User: I have two sequences to start from. The first is the target, a protein containing a tyrosine-specific protein phosphatase domain, from Azospirillaceae.
Target: MSHRISPSPYRPQPRGSLPITLGGYSYEVTGGPYRGIPDGFVGVKMAAEIDMPCTVDIPICDYGTPTATDLRRGLVSAINCIIDGKPVYVGCMAGIGRTGLFLAALAKVAGEADPVAYVRRYYYPGAVETRAQHEFVQTLPVGDIQQALARALWLRRWFGWCPLISKRLVVAGL
The second is the binder, a nanobody numbered sequentially along its chain.
Starting binder: DVQLQESGGGLVQAGGSLRLSCAASGSISDFISMGWWRQAPGKEREFVARIFDDGKTFLADSVKGRFTISIDSAENTLALQMNRLKPEDTAVYYCFAQSESFYWGQGTQVTVSS

A model of the two together, with the target as the first chain:
């Protein structure tokens, strides 16, 4: 029987990691080329052209933008993993444009007044490659996600002991 | 390419202290940030601490007030001072550095006995 070679036989390097505060709790979310996802990370794949396993799939062409609904669904899924304490990796082909867009949207949920500037400062200076990607983040509605996150964290703080109460972030239609 | 080498790990009793160091093959002044992640047996990798080139630091909530991250420019090293250690701090600690890419070290074991 012939030996099959693993699709990812090496340890590729992430592009950066974004420090983020959600409801007063501190987290880091790593980003880079999706093919560089470390073992054991929850994958947020921002690349239609990459055929690899992921937990959150937001298939976008290079330099593209997603629909607001697709991005918002991906945010909810990723944030649930983040607040569960799981390591999360956001990737596209290079980890710059589409990855930067997702990380900026996440920073917007966290309450950053200028999410793109935040991501460019603390993740990677070239993040968010196009004006369309920048404008997408600026106009993305996140208020309902922010409210649901506050509720989920409040339930975890006060009812974390009770298995009968769901503490997941849930947003209608997402 | 960037090479990172951790040192200073070992066995320590609860309440004790350890100081981890990370040496880089290039000048650490060229990095945007450096920091530490850790992985305990049977658990997922976890962010610990990070320092940026503007001196701003970020620490995980579980280590705030106990751990301090710093850069020693003269020694070209990153340090993590770990005080009031707990058994739950037991993990392999990985140094990382960020420039145009994100680089990991091979890790150093820290074991905290009760």
Where do they meet?

Advisor: On a patch of the target built from two strand stretches (Arg15 to Thr21 and Tyr25 to Thr30), the helix residues Arg121 to Tyr123, and nearby loops around Pro14, Phe41, Pro87 and Pro125. In the binder, CDR2 does much of the work. Arg50 pairs with target Glu28, Asp53 and Asp54 pair with target Arg121, and Phe52 and Phe58 pack against target Pro19 and Tyr122. In CDR3, Phe102 lies against target Arg15, Gly16 and Ser17. Nobody has measured binding here: the structures and the effects of every edit are computed by a structure prediction model.

User: Start in CDR3. What does tyrosine in place of Phe102 do?

Advisor: It ranks worse than the baseline, which stays unchanged. Phe102 packs on target Arg15, Gly16 and Ser17; with Tyr102 the model no longer settles on a reliable placement, so its contacts can't be read. One plausible reason is that the added hydroxyl makes the side chain more polar without finding a good partner.

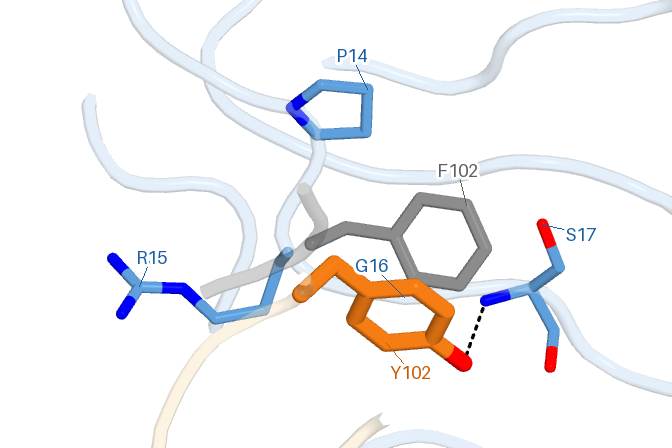
Tyrosine in place of binder Phe102, with the old side chain gray, the new one orange, and target Pro14, Arg15, Gly16 and Ser17 blue. These views use one predicted model apiece and draw its polar contacts as dashes; the text follows the consensus of the predictions, so the two can differ.

User: Next, a double edit: valine in place of Ile32 in CDR1, and tyrosine in place of Asp54 in CDR2.

Advisor: The predicted effect is strongly negative, and the baseline holds. Ile32 packs on target Pro125, while Asp54 packs on target Arg121 and forms a salt bridge with it. Tyrosine has no negative charge to offer that arginine, which may be part of the problem, but this round can't divide the blame between the two edits. The variant's own interface is too uncertain to describe.

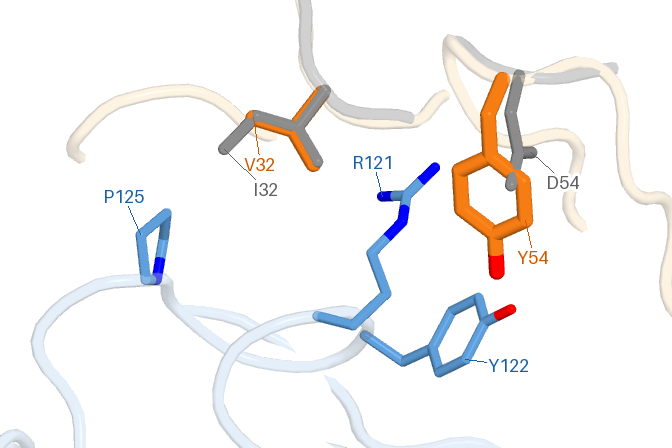
Tyrosine in place of Asp54 and valine in place of Ile32, laid onto the earlier design's pose near target Arg121, Tyr122 and Pro125.

User: What about tyrosine in place of Phe58, also in CDR2?

Advisor: Predicted affinity decreases sharply, so Phe58 stays. It packs on target Pro19 and Tyr122, a largely nonpolar setting. The likely trouble is again a hydroxyl without a suitable partner, though the model gives no dependable view of where Tyr58 goes.

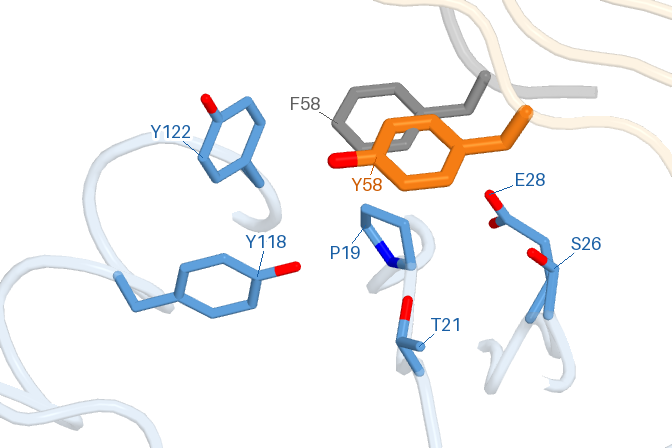
Tyrosine in place of binder Phe58, with target Pro19, Thr21, Ser26, Glu28, Tyr118 and Tyr122 nearby.

User: And leucine in place of Phe58, together with tyrosine in place of Phe102?

Advisor: This pair is predicted to be strongly deleterious, and neither edit is kept. Both positions lose an aromatic-to-target arrangement the model was sure of, and nothing trustworthy replaces it. Tyr102 alone had a milder penalty, so Leu58 probably adds harm, perhaps because it lacks an aromatic ring. Leucine was not tried alone, so that remains tentative.

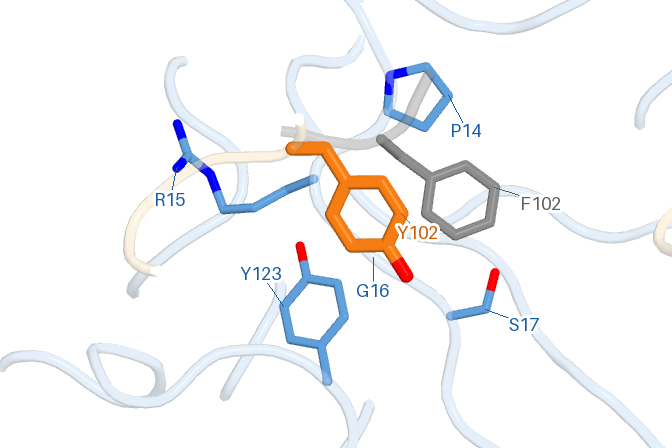
Tyrosine in place of Phe102 in the variant that also carries Leu58, with target Pro14, Arg15, Gly16, Ser17 and Tyr123.

User: Try methionine in place of Phe58, then.

Advisor: It underperforms in silico by a wide margin, and the baseline is unchanged. Methionine is nonpolar like phenylalanine but has no ring to lay against target Pro19 and Tyr122. That missing aromatic surface is a reasonable explanation, although the predicted placement of Met58 is itself unreliable.

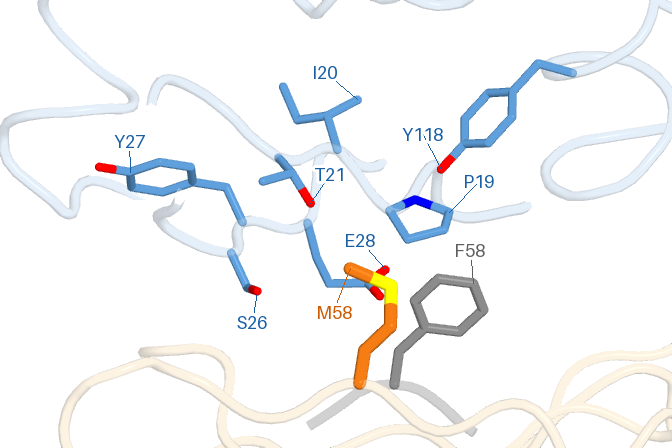
Methionine in place of binder Phe58, with target Pro19, Ile20, Thr21, Ser26, Tyr27, Glu28 and Tyr118.

User: Back to CDR3: leucine in place of Ser99?

Advisor: It ranks worse, and Ser99 is retained. Ser99 has no lasting contact with the target in the baseline, and the leucine variant yields no interface firm enough to interpret. The contacts therefore don't explain this result.

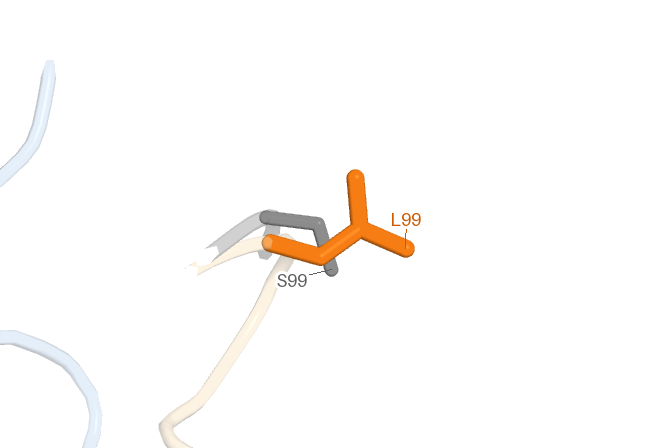
Leucine in place of binder Ser99, laid onto the earlier design's pose, with no target residue close enough to be drawn.

User: Now asparagine in place of Asp54, with aspartate in place of Phe102.

Advisor: The pair ranks far worse than the baseline and is dropped. Asn54 gives up the charge that pairs with target Arg121, and Asp102 puts a charge where a nonpolar ring had packed on target Arg15, Gly16 and Ser17. Either change could hurt, but the round doesn't separate them, and the modelled complex is too unsure to help.

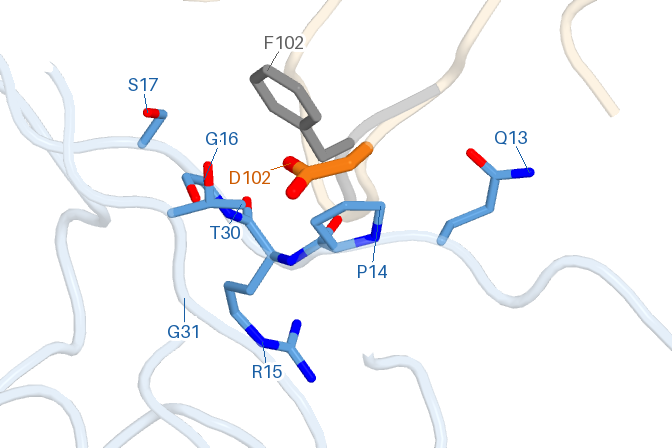
Aspartate in place of Phe102, laid onto the earlier design's pose near target Gln13, Pro14, Arg15, Gly16, Ser17, Thr30 and Gly31.

User: Then take asparagine in place of Asp54 by itself.

Advisor: Alone, it is still predicted to be strongly deleterious, and Asp54 stays. Asparagine is close to aspartate in size but neutral. The simplest inference is that the negative charge facing target Arg121 matters, even though the contacts of Asn54 can't be pinned down.

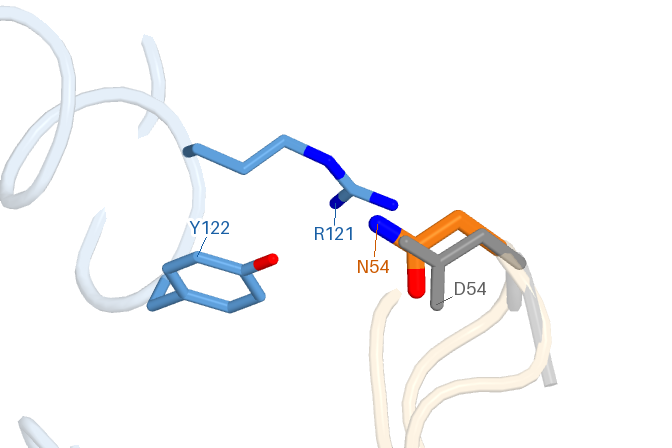
Asparagine in place of binder Asp54, laid onto the earlier design's pose beside target Arg121 and Tyr122.

User: What happens with aspartate in place of Phe52?

Advisor: Predicted affinity falls steeply, and the edit is not carried forward. Phe52 packs on target Pro19 and Tyr122. A charged, strongly polar side chain is probably a poor substitute in that spot, but no clear pose shows what Asp52 does instead.

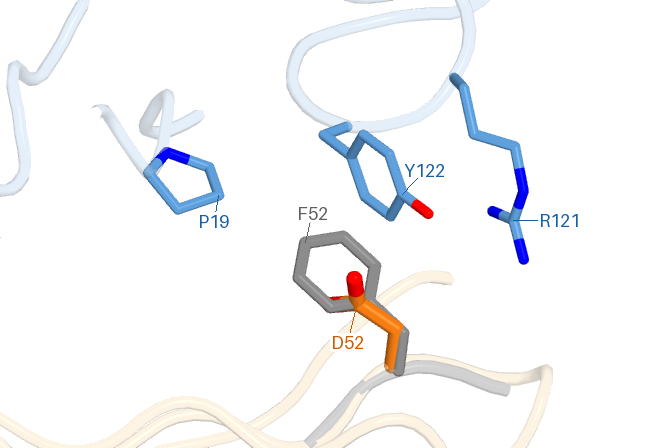
Aspartate in place of binder Phe52, laid onto the earlier design's pose near target Pro19, Arg121 and Tyr122.

User: Consider tryptophan in place of Leu59, at the end of CDR2.

Advisor: It is predicted to be neutral, so the baseline stays as it was. Leu59 only grazes target Ser26. Trp59 makes a hydrogen bond to Ser26 through its backbone, but Lys64 loses its own hydrogen bond to Ser26, and Phe102 no longer packs on target Arg15. Gains and losses may roughly cancel.

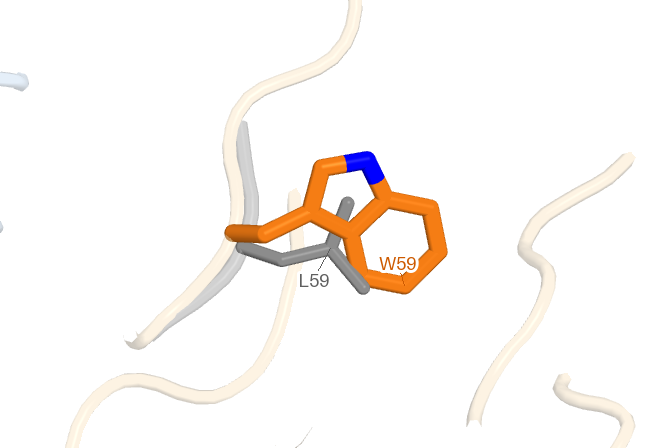
Tryptophan in place of binder Leu59, with no target residue close enough to be drawn.

User: Return to position 102, with methionine in place of Phe102.

Advisor: This outperforms the baseline in silico by a large margin, and Met102 is carried forward. It packs on target Gly16 and Ser17, and its backbone hydrogen-bonds with the backbone of target Pro14. Elsewhere, Gln98 gains a hydrogen bond to the backbone of target Arg15, Glu100 gains one to target Tyr124, and Asp61 now packs on target Ser26. A plausible reading is that methionine's flexible, nonpolar chain suits this surface better than a rigid ring.

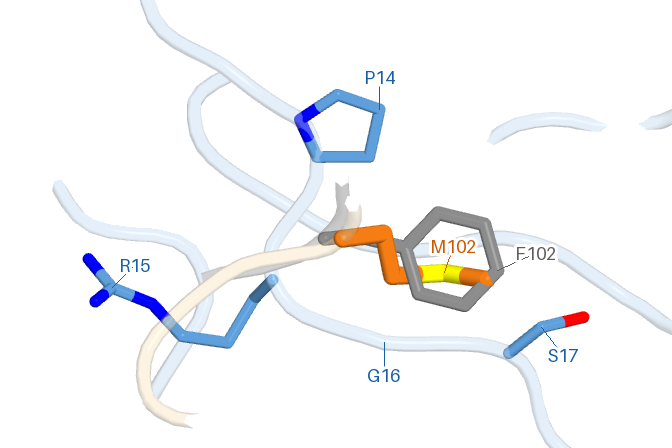
Methionine in place of binder Phe102, with target Pro14, Arg15, Gly16 and Ser17.

User: With Met102 in the baseline, what does proline in place of Phe52 do?

Advisor: Its predicted effect is about nil, and Phe52 is kept. Pro52 still packs on target Tyr122 but loses target Pro19. Arg50 shifts its packing from target Ser17 to Pro19 and Glu28, and Trp37 also reaches Glu28, while Ile32 lets go of target Pro125 and Asp61 of Ser26. The smaller nonpolar residue seems tolerable, with other contacts compensating.

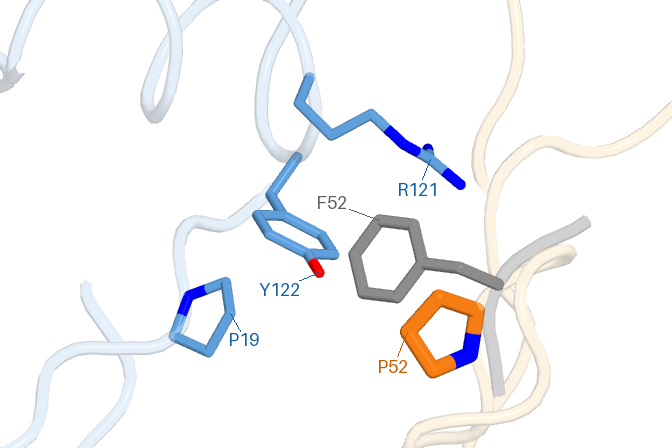
Proline in place of binder Phe52, with target Pro19, Arg121 and Tyr122.

User: Another pair: tryptophan in place of Phe58 and tyrosine in place of Leu59.

Advisor: Together they rank better, and both join the baseline. Phe58 packed on target Pro19 and Tyr122; Trp58 packs on target Pro19, Ile20, Ser26 and Glu28 and hydrogen-bonds to the backbone of Tyr27. Tyr59, like Leu59, makes only slight contact with Ser26. Arg50 also gains a hydrogen bond to the backbone of target Tyr122. The larger aromatic side chain at 58 probably helps, but the edits were not tested apart.

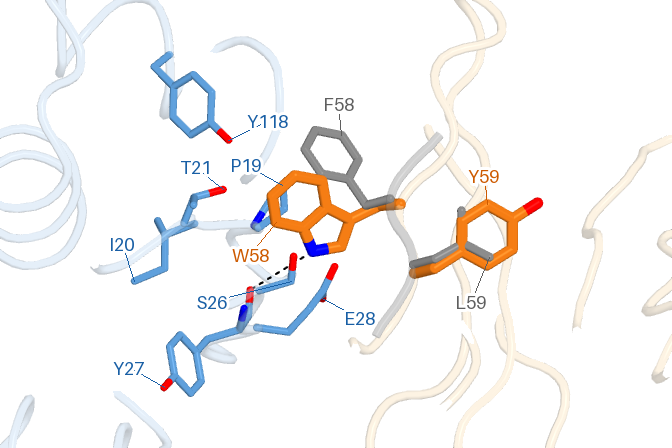
Tryptophan in place of Phe58 and tyrosine in place of Leu59, with target Pro19, Ile20, Thr21, Ser26, Tyr27, Glu28 and Tyr118.

User: On that baseline, how does tyrosine in place of Phe52 fare?

Advisor: It ranks worse, so Phe52 remains. Tyr52 still packs on target Pro19 and Tyr122 and adds a hydrogen bond to the backbone of Tyr122. In exchange, Arg50 loses its bond to that same backbone, Trp58 stops packing on target Glu28, and Met102 on Ser17. The new bond looks more like a swap than a gain, though the contacts don't fully account for the drop.

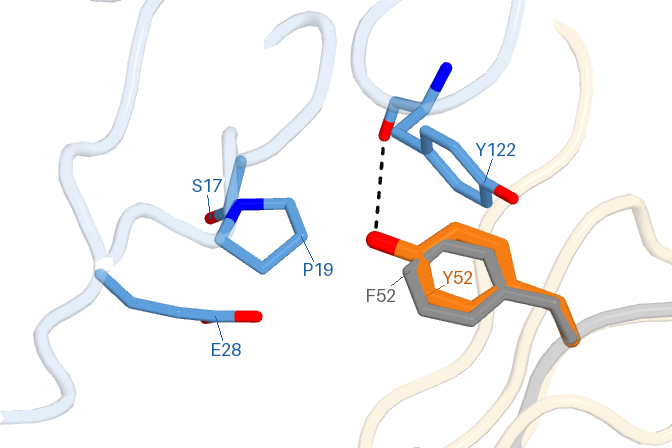
Tyrosine in place of binder Phe52, with target Ser17, Pro19, Glu28 and Tyr122.

User: And tryptophan in place of Tyr103 in CDR3?

Advisor: No real change is predicted, and Tyr103 stays. Both side chains pack on target Gln13, so one aromatic residue seems to stand in for the other. Asp54 gains a hydrogen bond to target Tyr122, without a visible benefit in the ranking.

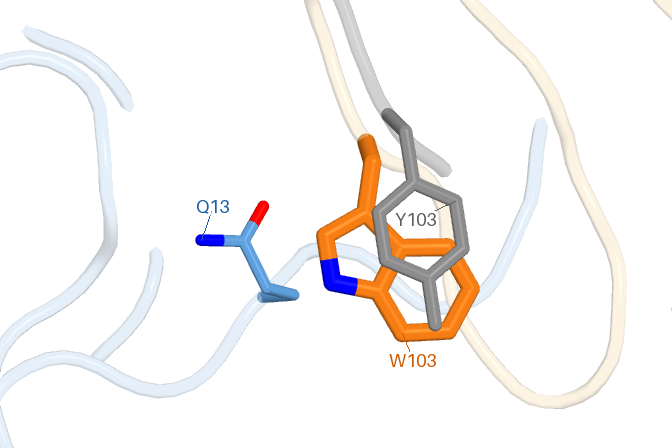
Tryptophan in place of binder Tyr103, beside target Gln13.

User: What about lysine in place of Arg50 in CDR2?

Advisor: The predicted effect is positive, and Lys50 enters the baseline. Like Arg50, it forms a salt bridge with target Glu28 and a hydrogen bond to the backbone of Ser17; it also hydrogen-bonds to Ser17 itself and packs on Glu28. The cost is Arg50's bond to the backbone of Tyr122, along with packing by Trp58 on Glu28 and by Met102 on Ser17. Lysine probably suits the site because it keeps the positive charge on a slimmer side chain.

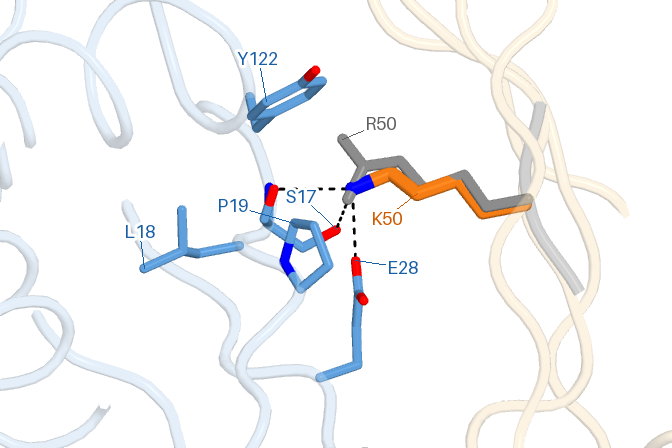
Lysine in place of binder Arg50, with target Ser17, Leu18, Pro19, Glu28 and Tyr122.

User: Now valine in place of Lys56, with aspartate in place of Met102.

Advisor: This pair is predicted to be strongly deleterious, and the baseline stands. Lys56 packs on target Tyr122, and Met102 packs on target Pro14, Arg15 and Gly16. A charged residue is a doubtful replacement for methionine there, but valine's share is unknown, and the model commits to no clear arrangement.

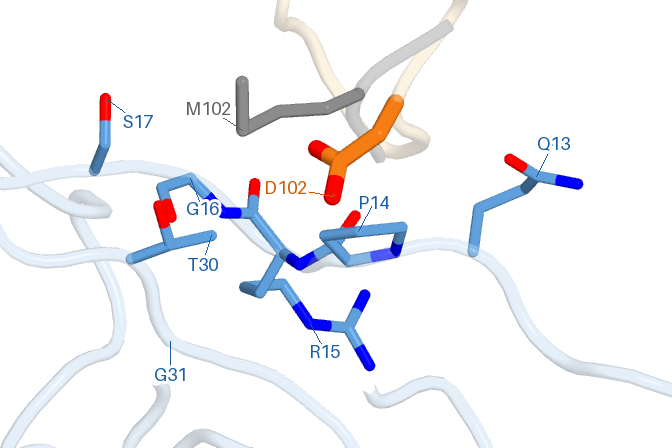
Aspartate in place of Met102, laid onto the earlier design's pose near target Gln13, Pro14, Arg15, Gly16, Ser17, Thr30 and Gly31.

User: Finally, phenylalanine in place of Trp58 and in place of Met102, both at once?

Advisor: The double edit ranks far worse, and neither is adopted. Phe58 packs on target Pro19 and Tyr122 but lacks Trp58's hydrogen bonds to Glu28 and the backbone of Tyr27. Phe102 keeps the backbone bond with Pro14 and packs on Pro14 through Ser17. Packing by Lys50 on Glu28, Gln98 on Gly16 and Glu100 on Tyr124 disappears. Losing tryptophan's polar contacts may contribute, but the two edits can't be separated.

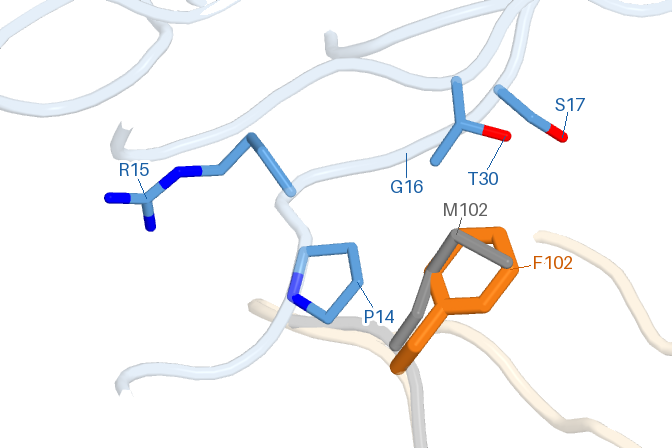
Phenylalanine in place of binder Met102, with target Pro14, Arg15, Gly16, Ser17 and Thr30.

User: Which design comes out on top?

Advisor: The baseline carrying Lys50, Trp58, Tyr59 and Met102, which ranks far better than the starting binder.
Best design: DVQLQESGGGLVQAGGSLRLSCAASGSISDFISMGWWRQAPGKEREFVAKIFDDGKTWYADSVKGRFTISIDSAENTLALQMNRLKPEDTAVYYCFAQSESMYWGQGTQVTVSS

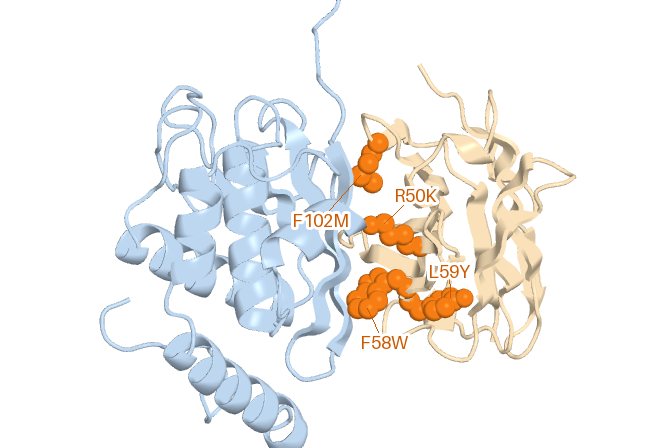
The whole complex, target pale blue and binder pale orange, with the side chains that differ from the start as orange spheres.

User: So what does this target want from a binder?

Advisor: The predictions favor a positive charge at position 50 facing target Glu28, with lysine ahead of arginine. They favor keeping Asp54 opposite target Arg121, since even neutral asparagine is costly; Asp53 pairs with the same arginine but was never varied. At 58 they favor a large aromatic side chain that covers target Pro19 and can hydrogen-bond near Tyr27. Tryptophan looks best, though it was only tested alongside other edits; tyrosine and methionine do badly, and leucine probably does too.

At 102, a flexible nonpolar methionine beside target Pro14 to Gly16 is favored over phenylalanine or tyrosine, and aspartate looks risky, though it was only tried in pairs. At 52, phenylalanine is the safe choice: proline is tolerated, tyrosine ranks worse and aspartate much worse. Positions 59 and 103 seem more forgiving of aromatic swaps, while leucine at 99 is best avoided for reasons the contacts don't show. The roles of Ile32 and Lys56 remain open, because each was changed only alongside another residue.